# Substitutions in a minibinder against a Rhodospirillaceae HPt domain-containing protein

The target was an HPt domain-containing protein from a Rhodospirillaceae bacterium.

Target sequence: MWSSGRLEMDKITMANDPQDLSQKLAHLQAKYIAQFESRFDNITAALELLQGQNSLEDKAEGLKTLEYLTHKLAGSGATYGFPEITLAAKKIERACLQIKKTGQTLSTKDYDQLVLLVQDLAEAKPEN

Starting binder sequence: DDDEELLELLEELVRLYKSKGKVPREIIYKFAAMLRSGRFSDDFYRRRRRLEAEFDYLEEKEQ

Backbone model:
């Protein structure tokens, strides 16, 4: 049972059977989900900058930040087994880019669209 | 780098298959799907292409 005191040291770097591979994958996925929660808090903060009473400068910053954060999130979701996160994040990113192209003043309709898309992103996270 | 950790994990599966001749097909298919849906830096292009070929072979063998 006990000739190998090295197993604990090596679990992070090498797998010895298929179940170890599944455990290492689950660890990477959990790291991704923990990062998602932090990034989503920042996405929500960026969305708050877009509210109508805020300055044009704050709204421009919020739109830029929202585009950036959703771009990063979209780029990695599917890779770690969360394609719904990637799809939802891409929709937000595309909406930000379209708003930037069509005008500098964020309309009420544009804001309402982004709110709905951010709600869709919140629902894309798996419960586990 | 989380992308590199994932690629290393995929490479570990391939090595495990080559050494033991058997990995449950559920694990092979799950890892292959992650490889195909993944968006990896261009720095990993050759490793990714190599893995794609290995997983195509593994999936066919485990059909």

All structures and effects on binding were computational predictions, not measurements.

## Trial 1: F40T

The substitution was F to T at position 40, a binder loop site with no steady target contact. The variant was predicted to be a weaker binder than the parent sequence (the best design so far) and could not be placed confidently on the target. The contacts did not explain this, although the ring may have supported the loop.

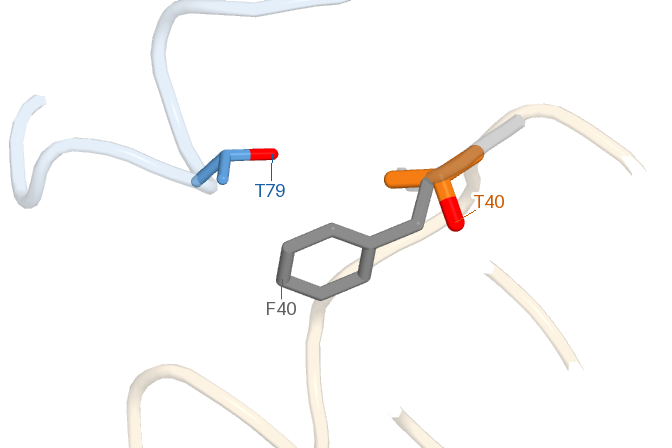
F40T overlaid on the parent pose near target T79, with the old side chain gray, the new one orange and target residues blue. Dashes in these pictures mark polar contacts in a single prediction; the text counts only contacts that most of the models share.

## Trial 2: D3T, E5D, L9N

Binder helix 1 received D to T at position 3, E to D at position 5 and L to N at position 9. D3 had grazed target Y80, E5 had contacted target L28 and formed a salt bridge with K31, and L9 had rested against target L21, K24 and L25. Introducing these substitutions lowered predicted binding. No reliable pose emerged, possibly because polar asparagine suited the target's leucines poorly, though no substitution was isolated.

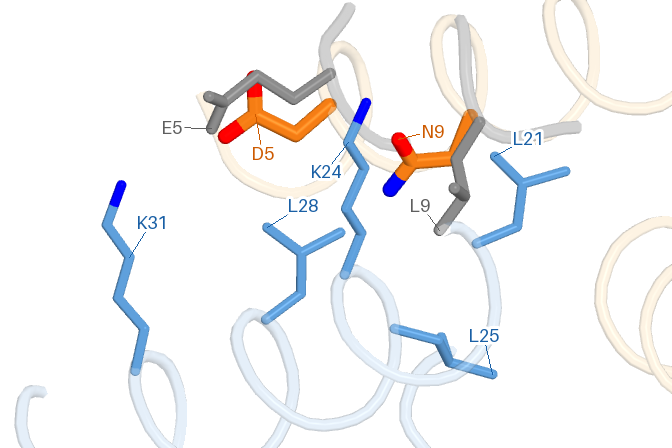
L9N and E5D with target L21, K24, L25, L28 and K31.

## Trial 3: I27L

The substitution was I to L at position 27 in binder helix 2, where isoleucine had contacted target P18. Per the model, it probably boosted affinity, and the variant became the parent sequence. L27 kept the contact with target P18 and also reached L21. Moving the side-chain branch farther from the backbone may have improved the hydrophobic fit, and leucine also generally favors helices.

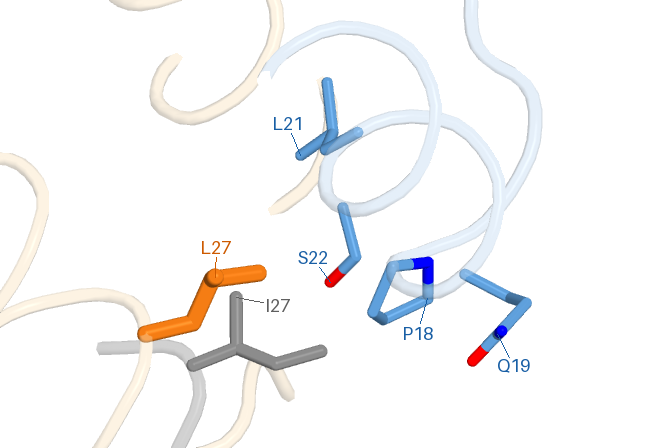
I27L with target P18, Q19, L21 and S22.

## Trial 4: L13A, L27F

The binder was altered by L to A at position 13 (helix 1) and L to F at position 27 (helix 2). Both leucines had touched target L21, and L27 had also met target P18. The predicted grip loosened, and the binding mode became uncertain. Alanine may have left a cavity, or phenylalanine may have crowded the same patch.

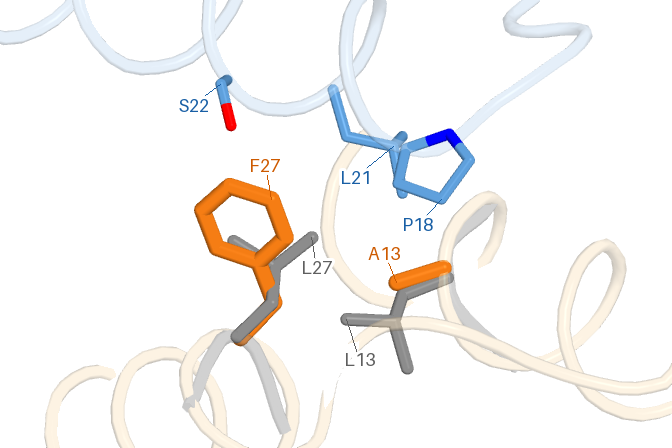
L27F and L13A overlaid on the parent pose, with target P18, L21 and S22.

## Trial 5: K20Y, G38L, R39D

This trial combined K to Y at position 20 (helix 1) with G to L at position 38 and R to D at position 39 (both loop). K20 had hydrogen-bonded to the backbone of target N16, the G38 backbone had bonded to target T79, and R39 had contacted target G75. The variant was a far weaker predicted binder than the parent sequence, with no dependable placement. Lost glycine flexibility or the charge reversal could have disturbed the loop.

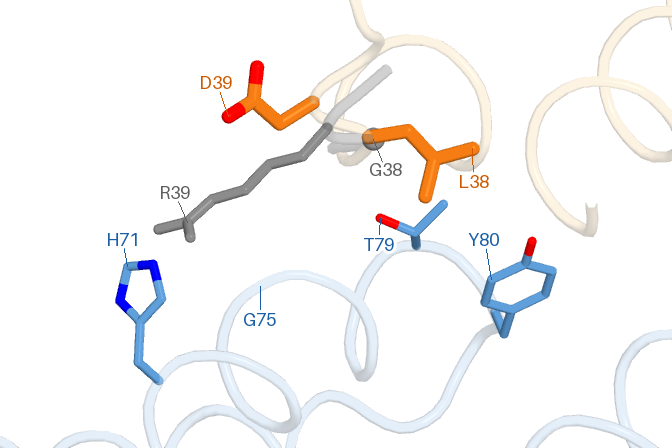
R39D and G38L overlaid on the parent pose, with target H71, G75, T79 and Y80.

## Trial 6: D3R, M34T

The substitutions were D to R at position 3 (helix 1) and M to T at position 34 (helix 2). D3 had brushed target Y80, and M34 had lain against target L25. Introducing the pair sharply lowered computed binding and left the pose unresolved. Short, polar threonine may have failed to replace methionine's hydrophobic reach, although the charge reversal could also have contributed.

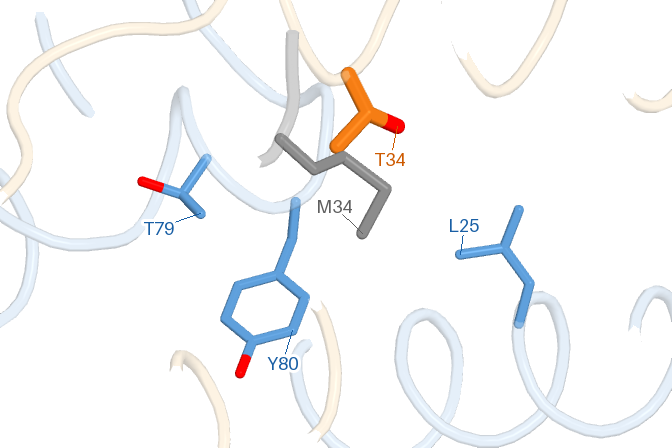
M34T with target L25, T79 and Y80.

## Trial 7: L9E

The substitution was L to E at position 9, where the helix 1 leucine had contacted target L21, K24 and L25. According to the model, it probably lowered affinity. No trustworthy pose was obtained. Burying a carboxylate against leucines likely cost more than any attraction to target K24 could repay.

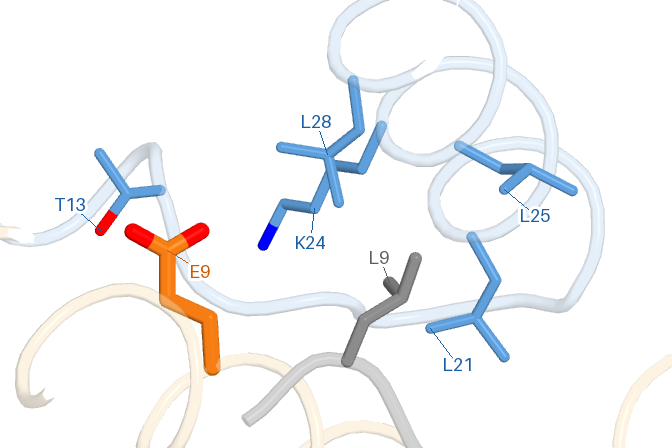
L9E overlaid on the parent pose, with target L21, K24, L25 and L28.

## Trial 8: E5Y, G38Q

The binder was altered by E to Y at position 5 (helix 1) and G to Q at position 38 (loop). E5 had touched target L28 and paired with K31, while the G38 backbone had hydrogen-bonded to target T79. The modelled grip loosened greatly, and the binder's position was uncertain. Loss of the salt bridge and strain in the loop were both plausible causes.

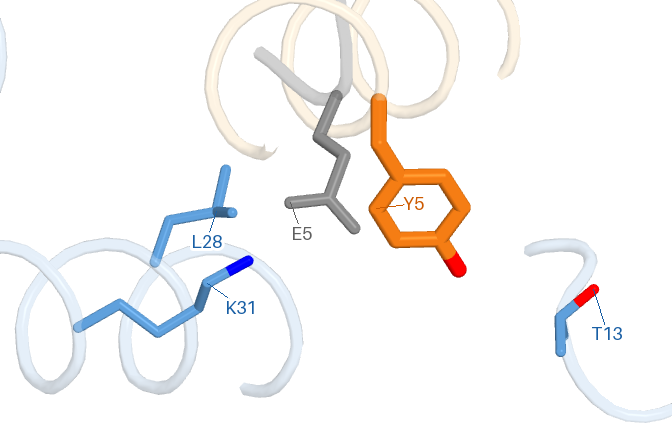
E5Y overlaid on the parent pose, with target T13, L28 and K31.

## Trial 9: E12Q, F31N, M34S

This trial made E to Q at position 12 (helix 1), with F to N at position 31 and M to S at position 34 (helix 2). E12 had contacted target A15 and formed a salt bridge with K24; F31 and M34 had met target L21 and L25, respectively. Set against the parent sequence, the variant was a weaker predicted binder and lacked a reliable pose. Making the hydrophobic face of helix 2 polar was a likely cause.

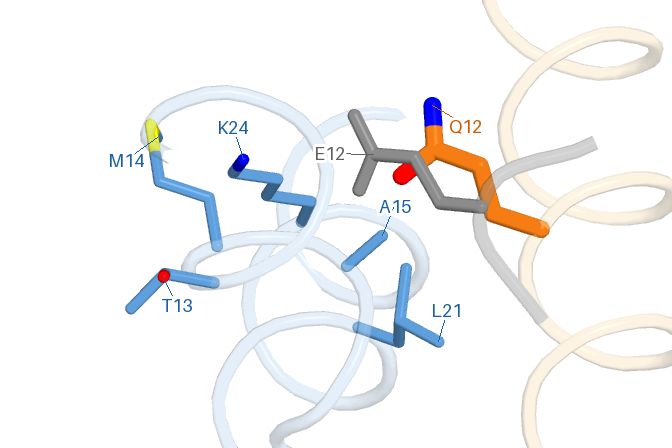
E12Q with target A15, L21 and K24.

## Trial 10: D2N, E5Y, F31E

The substitutions were D to N at position 2 and E to Y at position 5 (helix 1), plus F to E at position 31 (helix 2). Both original acids had formed salt bridges with target K31. D2 had also hydrogen-bonded to target Q35 and Y80, E5 had touched target L28, and F31 had touched target L21. Introducing the set greatly lowered predicted binding, and no convincing complex resulted. Removing both partners of target K31 while placing a charge near L21 may have been responsible.

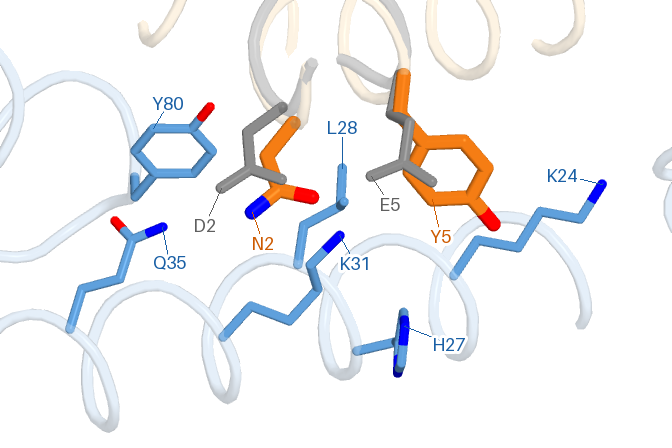
D2N and E5Y overlaid on the parent pose, with target L28, K31, Q35 and Y80.

## Trial 11: L6Y, K30V

This trial paired L to Y at position 6 (helix 1) with K to V at position 30 (helix 2). L6 had nestled against target L28 and Y80, and K30 against target L25. Per the model, affinity probably fell steeply. The pose was undetermined; tyrosine may have been too bulky for the site, or valine may have weakened helix 2.

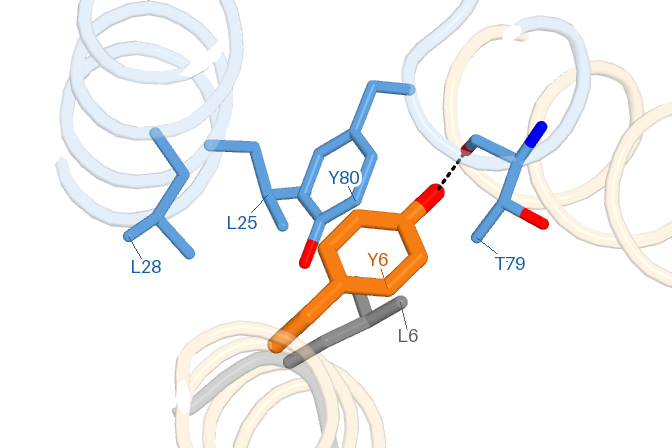
L6Y with target L25, L28, T79 and Y80.

## Trial 12: E12W, L27D, R39Y

The binder was altered by E to W at position 12 (helix 1), L to D at position 27 (helix 2) and R to Y at position 39 (loop). E12 had engaged target A15 and K24, L27 target P18 and L21, and R39 target G75. The computed grip loosened, with no secure placement. Aspartate facing a hydrophobic patch was a plausible liability, but its effect could not be separated from those of the aromatics.

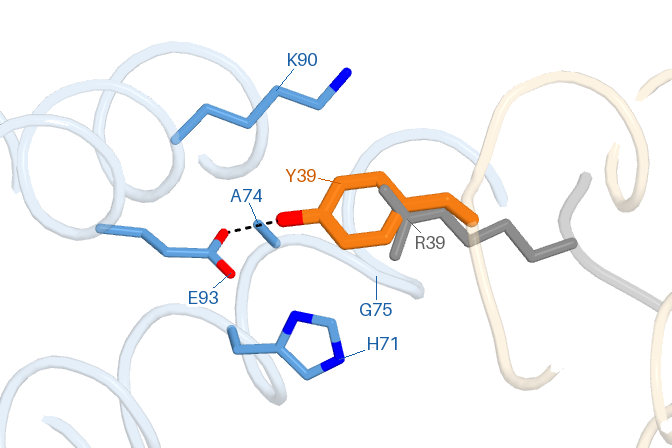
R39Y with target H71, A74, G75, K90 and E93.

## Trial 13: E12F, L13Q, P24K

The substitutions were E to F at position 12 and L to Q at position 13 (helix 1), with P to K at position 24 (loop). E12 had contacted target A15 and K24, L13 target L21, and P24 target P18. The variant was expected to bind far more weakly than the parent sequence. Its pose was unreliable, perhaps because nonpolar packing around target P18 and L21 had been disrupted.

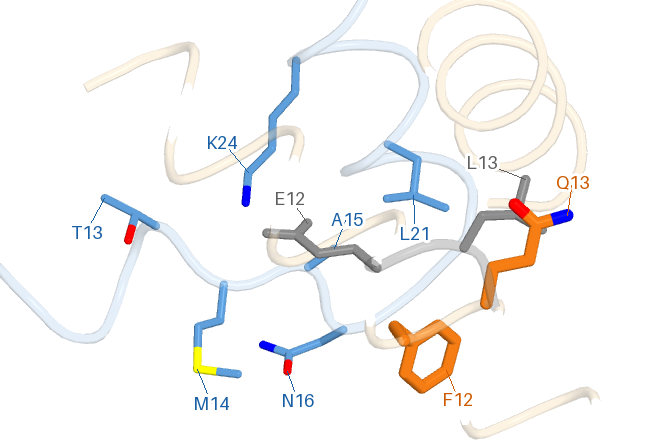
E12F and L13Q overlaid on the parent pose, with target A15, N16, L21 and K24.

## Trial 14: P24F

The substitution was P to F at position 24, where the binder's loop proline had rested on target P18. Introducing it greatly lowered modelled binding, and no clear binding mode remained. Hydrophobicity alone was apparently insufficient here, suggesting that proline's compact shape or backbone rigidity mattered.

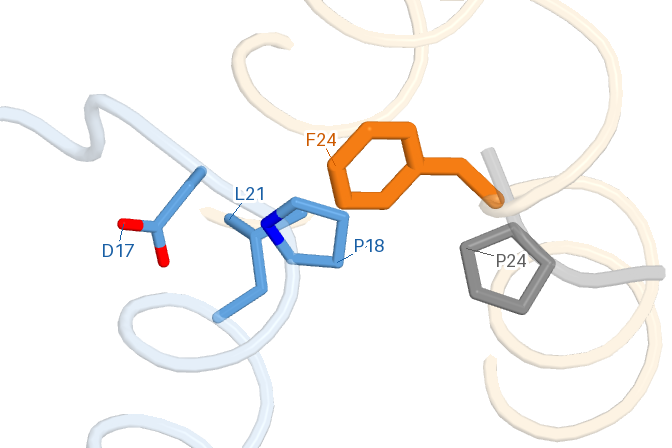
P24F overlaid on the parent pose, with target D17, P18 and L21.

## Trial 15: E12N, K30Q, R39N

This trial combined E to N at position 12 (helix 1), K to Q at position 30 (helix 2) and R to N at position 39 (loop). E12 had touched target A15 and paired with K24, while K30 and R39 had contacted target L25 and G75, respectively. Per the model, the combination probably boosted affinity, and it became the parent sequence.

N39 hydrogen-bonded to the backbone of target G75 and, through its own backbone, to target T79. N12 only grazed target L21, and Q30 brushed target L25 and Q29. Binder D2 gained packing against target L28 and Y80, and D3 a hydrogen bond to target Y80. Binder E5 lost its salt bridge, and L9 and L27 lost contact with target L21. Better anchoring at the loop and N terminus may have outweighed these losses, but no single substitution could be credited.

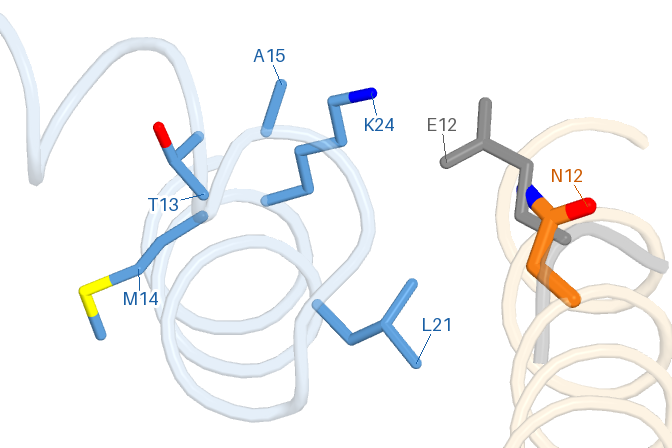
E12N with target A15, L21 and K24.

## Trial 16: L16W, D56T

The binder was altered by L to W at position 16 (helix 1) and D to T at position 56 (helix 3). L16 had contacted target D17 and P18, whereas D56 had no steady target contact. The predicted grip tightened, and both substitutions entered the parent sequence.

W16 spread across target T13, N16, D17 and P18, while T56 made no lasting contact. Binder N12 settled against target L21, and M34 reached target T79. The broad indole ring plausibly covered more surface, although an indirect contribution from T56 was not excluded.

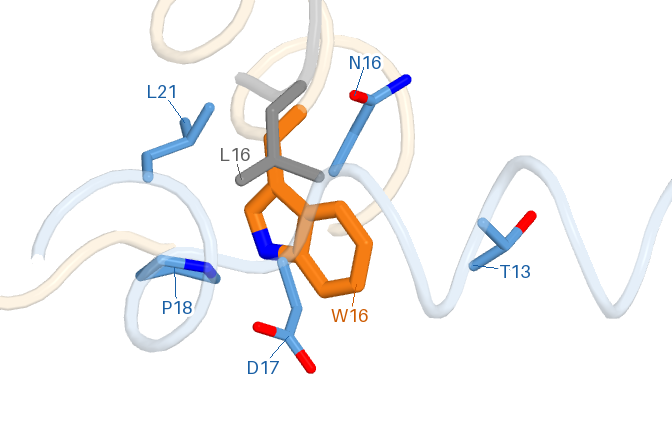
L16W with target T13, N16, D17, P18 and L21.

## Trial 17: L9I, L35V

The substitutions were L to I at position 9 (helix 1) and L to V at position 35 (helix 2). L9 had contacted target K24 and L25; L35 had no persistent target contact. The variant was a much weaker predicted binder than the parent sequence.

I9 touched target L21, K24 and L25, but the pose shifted. Binder Q30 now met target T79 and G81, and A33 met target A78, while D2 lost target Y80 and W16 lost target T13. Branching close to the backbone at either site may have altered helix packing, so that new contacts came at the expense of established ones.

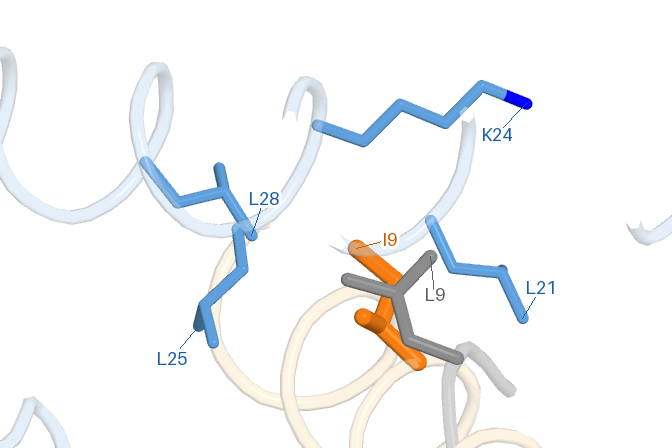
L9I with target L21, K24, L25 and L28.

## Trial 18: L13V, W16Y

Binder helix 1 received L to V at position 13 and W to Y at position 16. L13 had contacted target P18 and L21, and W16 target T13, N16, D17 and P18. Introducing the pair sharply lowered predicted binding.

Y16 kept the tryptophan's partners, but V13 reached only target L21. Binder D2 lost target L28 and N12 lost target L21, whereas E5 regained its salt bridge, L9 regained target L21 and S37 hydrogen-bonded to the backbone of target A78. Smaller side chains may have fitted less snugly around target P18, though the contacts did not fully explain so large a drop.

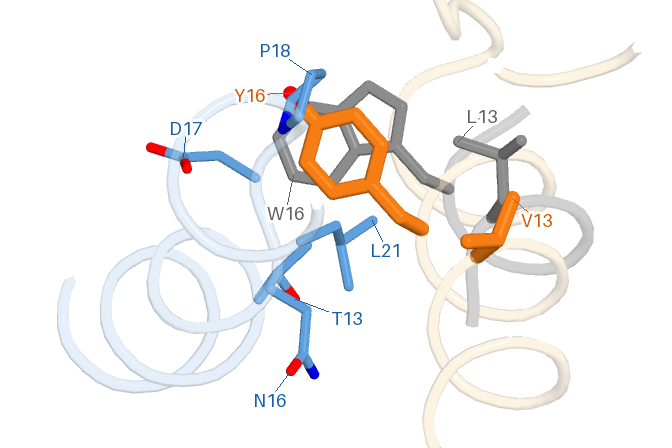
W16Y and L13V with target T13, N16, D17, P18 and L21.

## Trial 19: N39D

The substitution was N to D at position 39, where the binder's loop backbone had hydrogen-bonded to target T79. By the model's estimate, it probably lowered affinity greatly. D39 kept that bond and touched target G75; binder S37 gained contact with target A78, and M34 lost target G81. These small changes did not account for the result. Because the two side chains are similar in shape, the negative charge was the likely cause, consistent with trial 5.

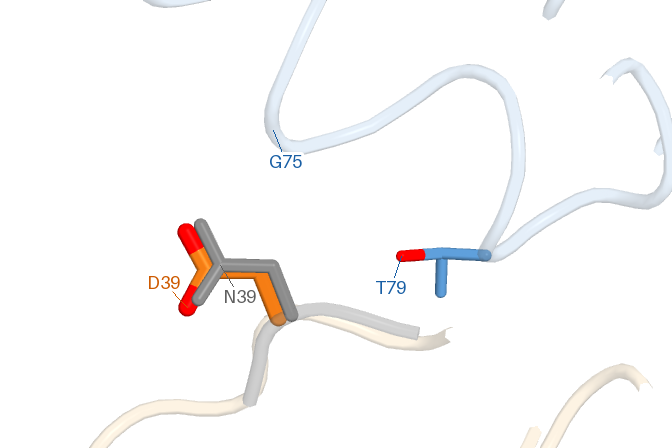
N39D with target G75 and T79.

## Final design and target preferences

The best design came from trial 16 and was predicted to bind far better than the starting sequence, with a confidently modelled interface. It carried E to N at position 12, L to W at position 16, I to L at position 27, K to Q at position 30, R to N at position 39 and D to T at position 56.

Final binder sequence: DDDEELLELLENLVRWYKSKGKVPRELIYQFAAMLRSGNFSDDFYRRRRRLEAEFTYLEEKEQ

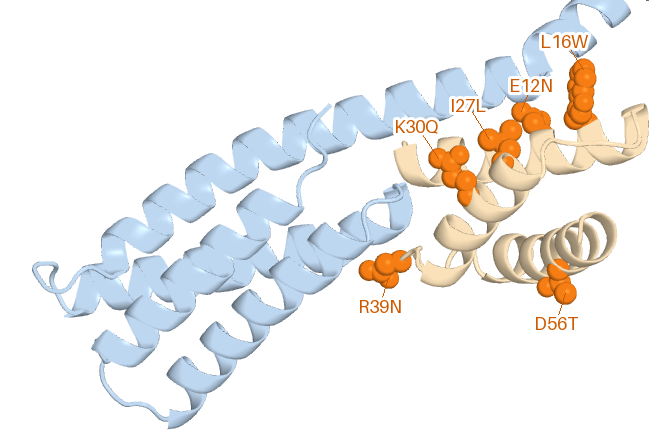
The final complex, with the target pale blue, the binder pale orange and side chains differing from the start as orange spheres.

The predictions favored a closely fitted hydrophobic face against target P18, L21, L25 and L28. The binder supplied it with leucines at positions 6, 9, 13 and 27, proline at 24, phenylalanine at 31 and methionine at 34, extended by a broad tryptophan at 16. Polar anchors flanked this face: binder D2 paired with target K31, D2 and D3 hydrogen-bonded to target Y80, and the loop bearing N39 and F40 met target T79. Neutral amides at binder positions 12, 30 and 39 were favored as a group.

Single substitutions argued against acids at binder positions 9 and 39, phenylalanine at 24 and threonine at 40. Less directly, the combined trials disfavored making the hydrophobic face polar, replacing binder G38, or exchanging leucines at 6, 9, 13 and 27 for differently shaped side chains. Even conservative substitutions accompanied large predicted losses, so shape appeared to matter alongside hydrophobicity.